Side-chain swaps in a minibinder for a Sulfurimonas YfiR family protein

The target is a YfiR family protein from an unclassified Sulfurimonas, possibly a single domain of it.

Target sequence: MQIVRIAFFILLVLNAHAYESEAKLQSAIIGKIAEYITWPNDRRSSFTITILKNQMGTHFEDFYKNNTIKGKPVRIVLRDDVARAKNPEVLYVSGKNARQLPTILNTLKNQPVLTVSDMRGFAEKGGMVQIYFTGQRMRLKVNLDALEAHGLKASPHLLRFVDIVKEHN

Starting binder: SEEEKLIRQAYIYMGNLLIDDKEAFFKSLKAIRNGDEEYIKSLDKEAEKLLKALLNSGEKKKHIDDLREFKEFMFGDDEDEEEE

Predicted starting complex, target first:
């Protein structure tokens, strides 16, 4: 009984840590990406990350409780609909948004909102930054034209680490 | 494969180590590069297993370079840290 309980608990802990570790890593990476981006109007006292249809539990909130972006406290906002997003600096678009992606991107047209996702094809479909794994390594795709068309500027330092892609259509 | 899964876990471990404890990241990376098995054995069992997977990999140099690139991404604007 005791040995079986210990083995089962260890397996559950290992699985939970692997999931939490990857989500925590994404949270940190998104903040660093934001440090490399310049918004055209930087007058707010906080940095807002809105998450559409959150699939990452409390990891964004937990990470940014004690961390800043561009020297500002970070406000995490959860929404199910882009129409209720109140001009965030960053919009994280979970994979649950795949069917609504064209509508989401049209709603954000010309707004200086950095769109980020791990959705397959996100950058090629008009999103700005896609996070993905290839083999063992996490990589970034950046649709630089989309980013610049919305008034955002990427530091040359970011561009050293990313695959620059073009929108397809 | 089992090795590819273990290397991915090692990348995630090292990535979070960089975020949580940058000094420990550099010590671990140095230990992998130099084959410092004594340091690696001093870690907990899970960490030892993951770092040994990197140490004994046929692509060890690639893994070290990938992890160094991630460090440059996270802290590349701090030249003082790169010169240590």
């Amino acid at each position: 009984m005791q040995i079986v309980r210990i083995a089962f608990f260890i397996l559950l802990v290992l699985n939970a840590h692997a999931y939490e570790s990857e989500a925590k890593l994404q949270s940190a990476i998104i903040g660093k990406i934001a440090e490399y981006i310049t918004w055209p109007n930087d007058r707010r006292s906080s940095f807002t990350i809105t998450i559409l249809k959150n699939q990452m539990g409390t990891h964004f909130e937990d990470f940014y409780k004690n961390n800043t972006i561009k020297g500002k406290p970070v406000r995490i906002v959860l929404r199910d609909d882009v129409a209720r997003a109140k001009n965030p600096e960053v919009l994280y678009v979970s994979g649950k948004n795949a069917r609504q992606l064209p509508t989401i991107l049209n709603t954000l047209k010309n707004q200086p909102v950095l769109t980020v996702s791990d959705m397959r094809g996100f950058a090629e479909k008009g999103g700005m930054v896609q996070i993905y794994f290839t083999g063992q390594r996490m990589r970034l795709k950046v649709n630089l034209d989309a980013l610049e068309a919305h008034g955002l500027k990427a530091s040359p330092h970011l561009l050293r680490f990313v695959d620059i892609v073009k929108e397809h259509n | 494969s089992e090795e590819e899964k273990l290397i991915r876990q090692a990348y995630i471990y090292m990535g979070n180590l960089l975020i949580d404890d940058k000094e420990a990241f550099f010590k671990s990376l140095k230990a992998i590069r130099n084959g410092d098995e004594e340091y690696i054995k001093s870690l907990d069992k899970e960490a030892e297993k993951l770092l040994k997977a990197l140490l004994n990999s046929g692509e060890k140099k690639k893994h070290i370079d990938d992890l160094r690139e991630f460090k440059e991404f996270m802290f590349g604007d701090d030249e003082d840290e790169e010169e240590e």

All structures and binding outcomes here are computer predictions, not measurements.

Round 1. The binder takes two swaps, F73→H and D77→E. F73, on helix 5, lies against the target's I29, K32, Y36, L140 and F161, and its backbone hydrogen-bonds to Y36. D77, in a loop, has no lasting hold on the target. With both swaps, the complex is predicted to form far less readily, so the starting design remains the reference. The variant cannot be placed reliably, leaving its contacts unknown. A smaller, polar histidine plausibly suits this mostly hydrophobic pocket poorly, though E77 may contribute.

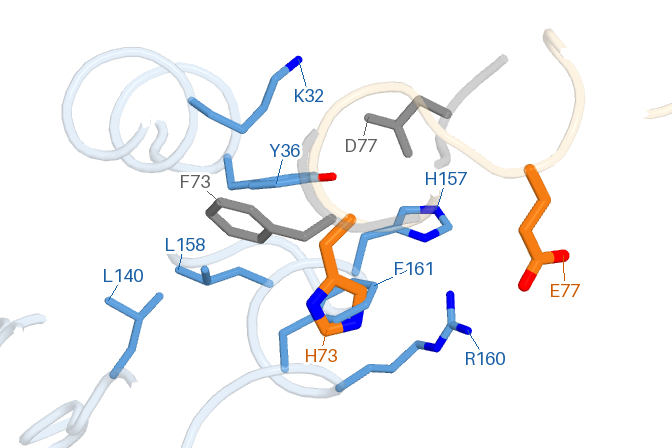
F73→H and D77→E, laid onto the earlier design's pose near target K32, Y36, L140, R160 and F161, with old side chains gray, new ones orange and target residues blue. The close-ups each come from a single predicted structure, whose polar contacts are dashed; the text counts only contacts that most of the models share.

Round 2. The swaps are N16→E and F73→M. N16, on binder helix 1, rests against target S21 and hydrogen-bonds to its backbone, while F73 fills the pocket just described. Computed binding is weaker, and the reference stays. E16 hydrogen-bonds to S21 and forms a salt bridge with target K24, but M73 retains only F161. The emptied pocket may cost more than the salt bridge returns, although the two effects cannot be separated.

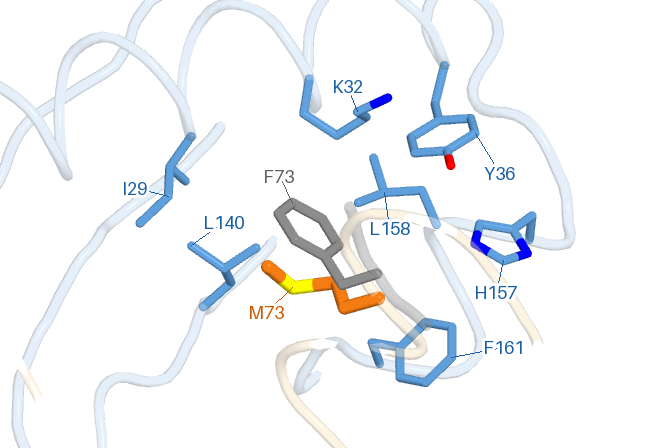
F73→M among target I29, K32, Y36, L140 and F161.

Round 3. F70→V and F73→I replace two helix 5 aromatics. F70 covers target L25 and I29, next to the pocket that holds F73. In this variant, predicted recognition of the target is far poorer, and neither swap is kept. No dependable pose emerges. Both replacements are hydrophobic but smaller and beta-branched, which suggests that this surface needs the reach and flat face of a ring at one or both positions.

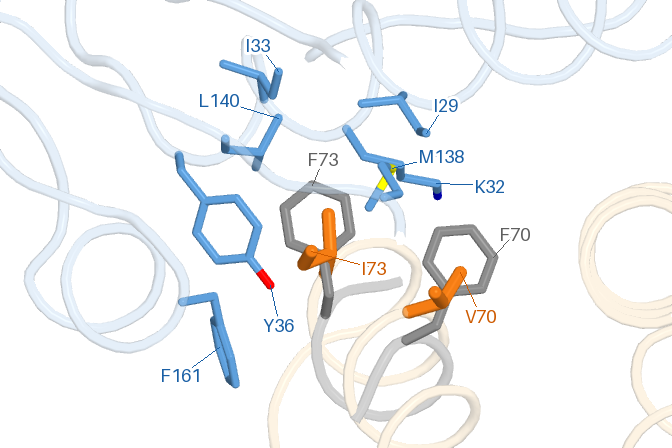
F70→V and F73→I near target I29, K32, I33, Y36, L140 and F161.

Round 4. E4→D shortens an acidic side chain on binder helix 1 that only grazes target Q136. The swap is predicted to strengthen binding, and this design becomes the reference. D4 now hydrogen-bonds to Q136. The charge is unchanged, so the likely benefit is geometric: a shorter, less mobile side chain holds its carboxylate where the loop glutamine can meet it.

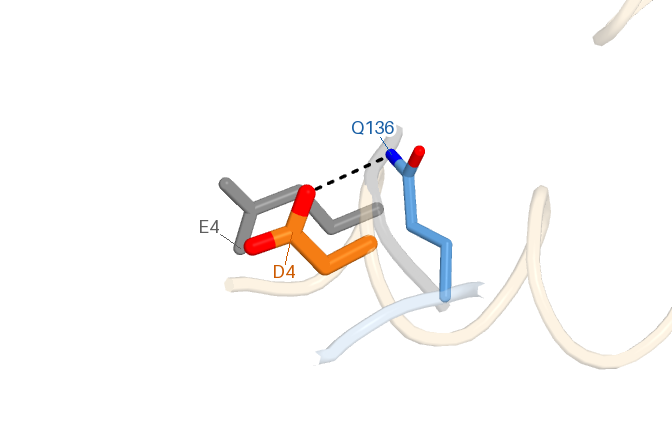
E4→D beside target Q136.

Round 5. The swaps are R8→D and D66→T. In the reference, binder R8 forms a salt bridge with target E22 and lies along F133 and Q136, while binder D66 forms one with target R137. Summed up briefly, the prediction is much worse, and the reference holds. D8 touches T134 and hydrogen-bonds to the G135 backbone, and T66 still touches R137, but both salt bridges are gone, as is the bond from D4 to Q136. Losing charge complementarity at two sites is the probable cause, with neither swap singled out.

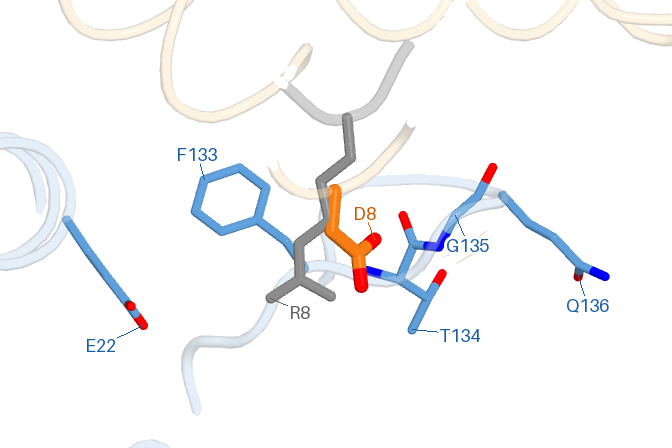
R8→D near target E22, F133, T134, G135 and Q136.

Round 6. D20→N and E59→G each remove a negative charge. Binder D20 forms a salt bridge with target K24, and E59, in a loop, just brushes target Q136. The pair is a predicted loss for binding and is dropped. N20 hardly reaches K24, and G59 makes no persistent contact. A neutral amide cannot replace the ion pair, which may explain the result, though glycine could also loosen the binder's loop.

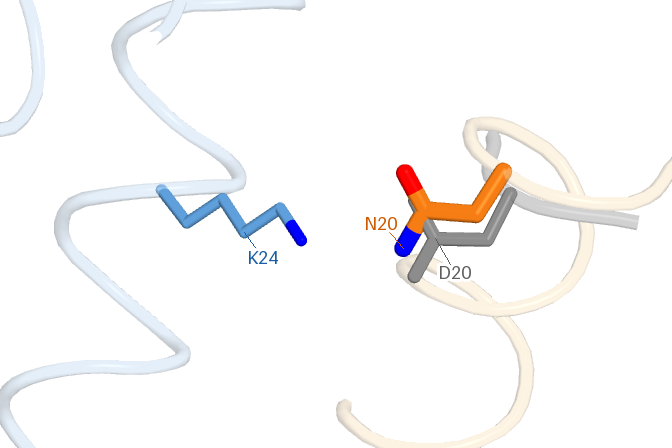
D20→N beside target K24.

Round 7. D4→S is combined with F70→V. Binder D4 hydrogen-bonds to target Q136, and F70 covers target L25 and I29. Upon these swaps, the modelled complex forms far less readily, and the reference is unchanged. S4 only skims Q136, and V70 falls out of regular contact with the target. Valine seems too short to reach the hydrophobic patch, consistent with round 3, but in both rounds it shares the result with another swap.

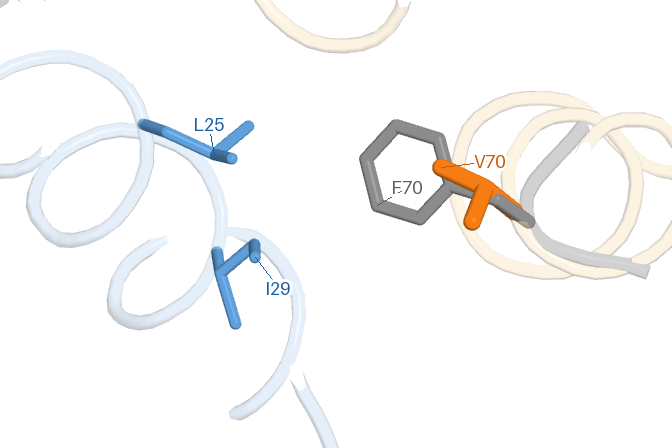
F70→V near target L25 and I29.

Round 8. N16→L is tried alone, at the binder asparagine that hydrogen-bonds to the backbone of target S21. The computed result is much weaker binding, so N16 stays. L16 sits against S21 and K24 but has no polar group to make that bond. Since leucine is similar in size, the hydrogen bond probably matters more here than nonpolar contact does.

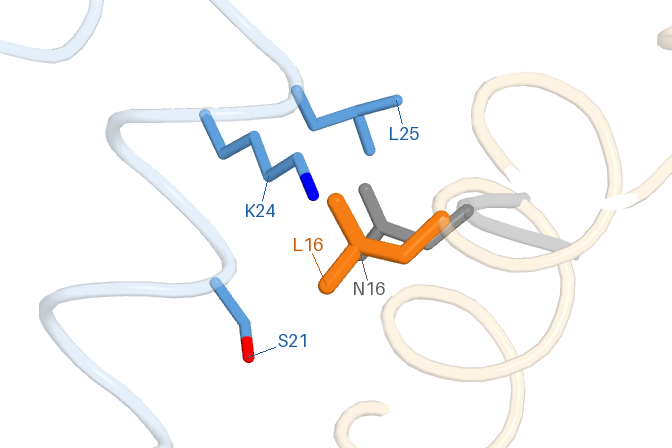
N16→L near target S21, K24 and L25.

Round 9. N16→Q comes with H63→I. Binder N16 holds the backbone of target S21, and binder H63 makes slight contact with target Q136. Recognition is predicted to be poorer in this variant, which is set aside. Q16 leans on S21 and K24 without the backbone bond, and I63 has no consistent partner. An amide that is one methylene longer may be out of register, although a cost from I63 cannot be excluded.

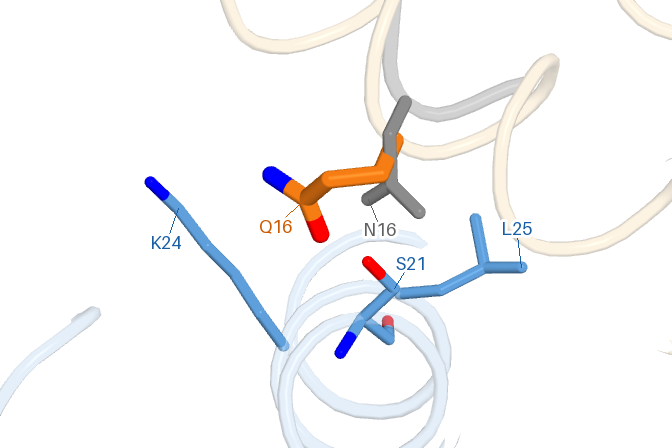
N16→Q near target S21, K24 and L25.

Round 10. I19→E changes a residue on binder helix 1 that nestles against target L25, A28 and F63. The calculation has this swap weakening binding, and I19 is retained. E19 touches only A28. These nonpolar neighbours offer a carboxylate no compensation for shedding water, so the site appears to want a hydrocarbon side chain.

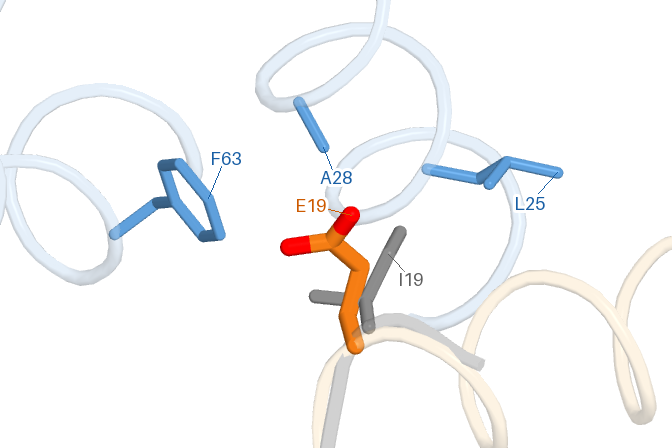
I19→E near target L25, A28 and F63.

Round 11. E72→A trims a residue on binder helix 5 that, in the reference, rests on target F161. In a word, the prediction is neutral, and the reference stands. A72 still touches F161. The glutamate forms a salt bridge with target R160 in the starting design but not in this reference, and its acidic tip seems to add little.

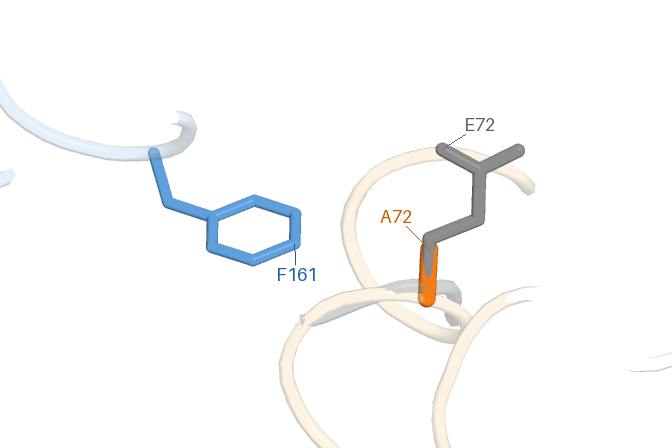
E72→A beside target F161.

Round 12. Y11→K replaces a binder tyrosine that lies against target Q136 and R137. The swap is roughly binding-neutral in the prediction and is not adopted. K11 stays against Q136 and hydrogen-bonds to its backbone, but leaves R137. Elsewhere, binder F70 gains contact with target M138 and binder R8 slips off Q136. The gains and losses may simply cancel.

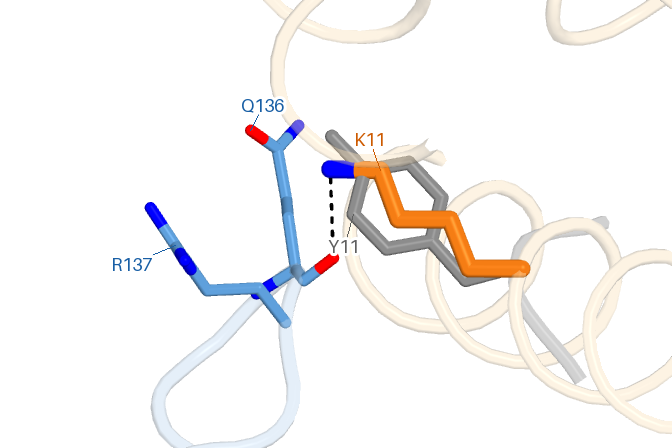
Y11→K beside target Q136 and R137.

Round 13. The swaps are A47→Q and M74→W. Binder A47, on helix 4, has no regular contact with the target. M74 lies against target K32 and hydrogen-bonds to it through its own backbone. With this pair, the complex is expected to form more readily, and both swaps enter the reference. Q47 remains out of contact, while W74 keeps the backbone bond and spreads across A28, I29 and K32. Binder N16 gains target L25 as I19 and F70 lose it, and the backbones of binder E72 and F73 now bond to target H157. The broad indole covering more of the target helix is a plausible explanation, but W74 is not tested without Q47.

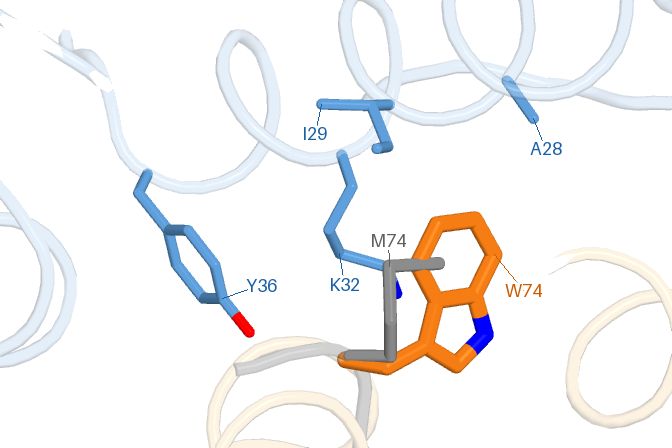
M74→W near target A28, I29, K32 and Y36.

Round 14. F75→V shrinks a binder residue that makes only glancing contact with target Y36. Computed binding is essentially unaltered, and the reference keeps F75. V75 is just as marginal, while binder F73 picks up target I33 and loses its backbone bond to H157. This ring probably matters little because it lies at the edge of the interface.

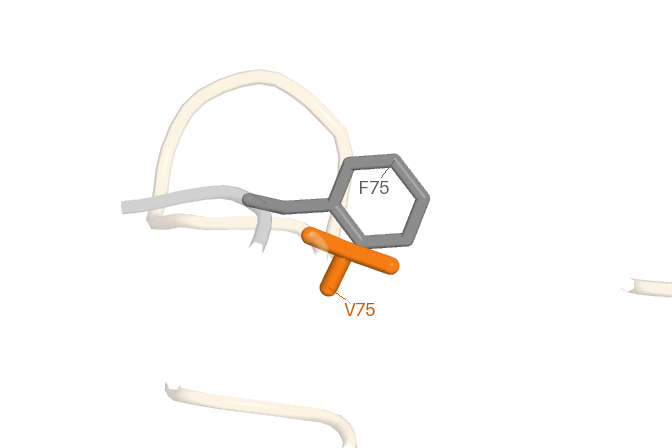
F75→V, with no target residue close enough to be drawn.

Round 15. N16→D is paired with E69→I. Binder N16 bonds to the backbone of target S21 and touches K24 and L25, while binder E69 forms a salt bridge with target R137 and rests on F161. Modelled recognition is far poorer, and both swaps are discarded. D16 only grazes K24, I69 keeps F161 without the salt bridge, and binder F73 loses its bond to H157. Aspartate has asparagine's shape but cannot donate a hydrogen bond to a backbone carbonyl, which may matter here, as may the lost charge at position 69.

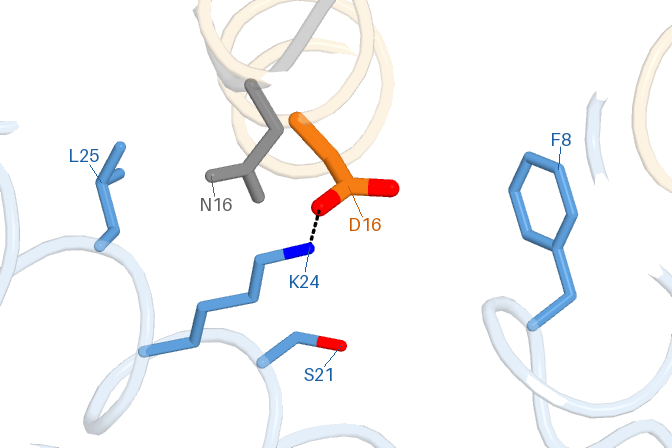
N16→D near target S21, K24 and L25.

Round 16. Y11→K returns, now with I12→V. Binder Y11 lies against target Q136 and R137, and I12 sits among target S21, E22, L25 and F133. The pair is predicted to strengthen binding and joins the reference. K11 hydrogen-bonds to the Q136 backbone and touches R137, and V12 keeps the isoleucine's neighbours. Binder R8 gains a bond to the G135 backbone and contact with R137. Binder F73 trades H157 for I33, and W74 leaves I29. The smaller valine may let helix 1 settle closer to the target loop, but K11 was neutral only on an earlier reference, so the credit cannot be assigned to V12 alone.

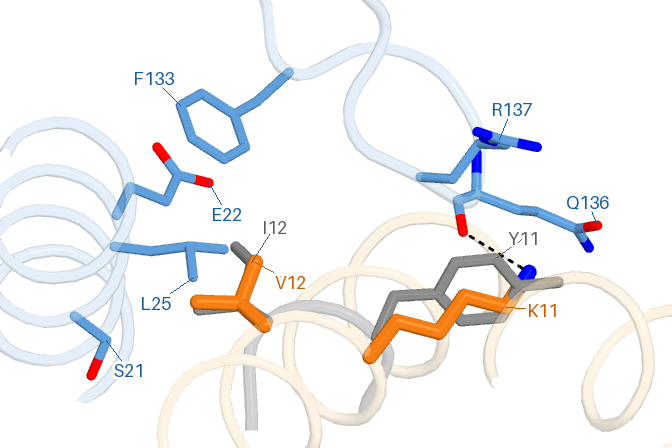
Y11→K and I12→V near target S21, E22, L25, F133, Q136 and R137.

The round 16 design is the best overall, carrying E4→D, Y11→K, I12→V, A47→Q and M74→W. It is predicted to bind far better than the starting design, with a confidently modelled interface.

Final binder: SEEDKLIRQAKVYMGNLLIDDKEAFFKSLKAIRNGDEEYIKSLDKEQEKLLKALLNSGEKKKHIDDLREFKEFWFGDDEDEEEE

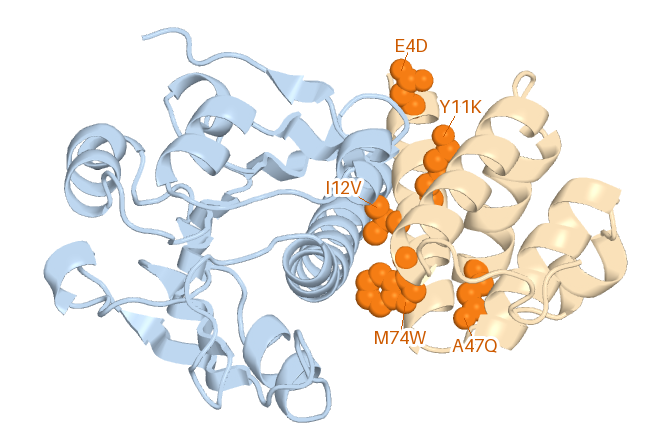
The whole final complex, with the target pale blue, the binder pale orange and the side chains that differ from the start as orange spheres.

For this target, the predictions favor a hydrophobic centre bordered by well-placed polar groups, supplied mainly by binder helices 1 and 5. The centre wants large aromatics: F73 in the pocket formed by target I29, K32, I33, Y36, L140 and F161, F70 over L25 and I29, and W74 against A28 and K32. Binder I19 adds nonpolar contact with target A28 and F63, and valine suffices at position 12.

Around that centre, the predictions favor asparagine at binder position 16 for the target's S21 backbone, and aspartate at position 4 for Q136. They also favor complementary charges, with binder R8 facing target E22, D20 facing K24, and D66 and E69 facing R137. Binder positions 11, 72 and 75 appear more tolerant.

The changes to avoid are smaller side chains at binder positions 70 and 73, a carboxylate at 19, replacement of N16, and removal or reversal of those paired charges. The evidence is most direct for D4, N16 and I19, which are each tested alone, while the other requirements are inferred from paired swaps.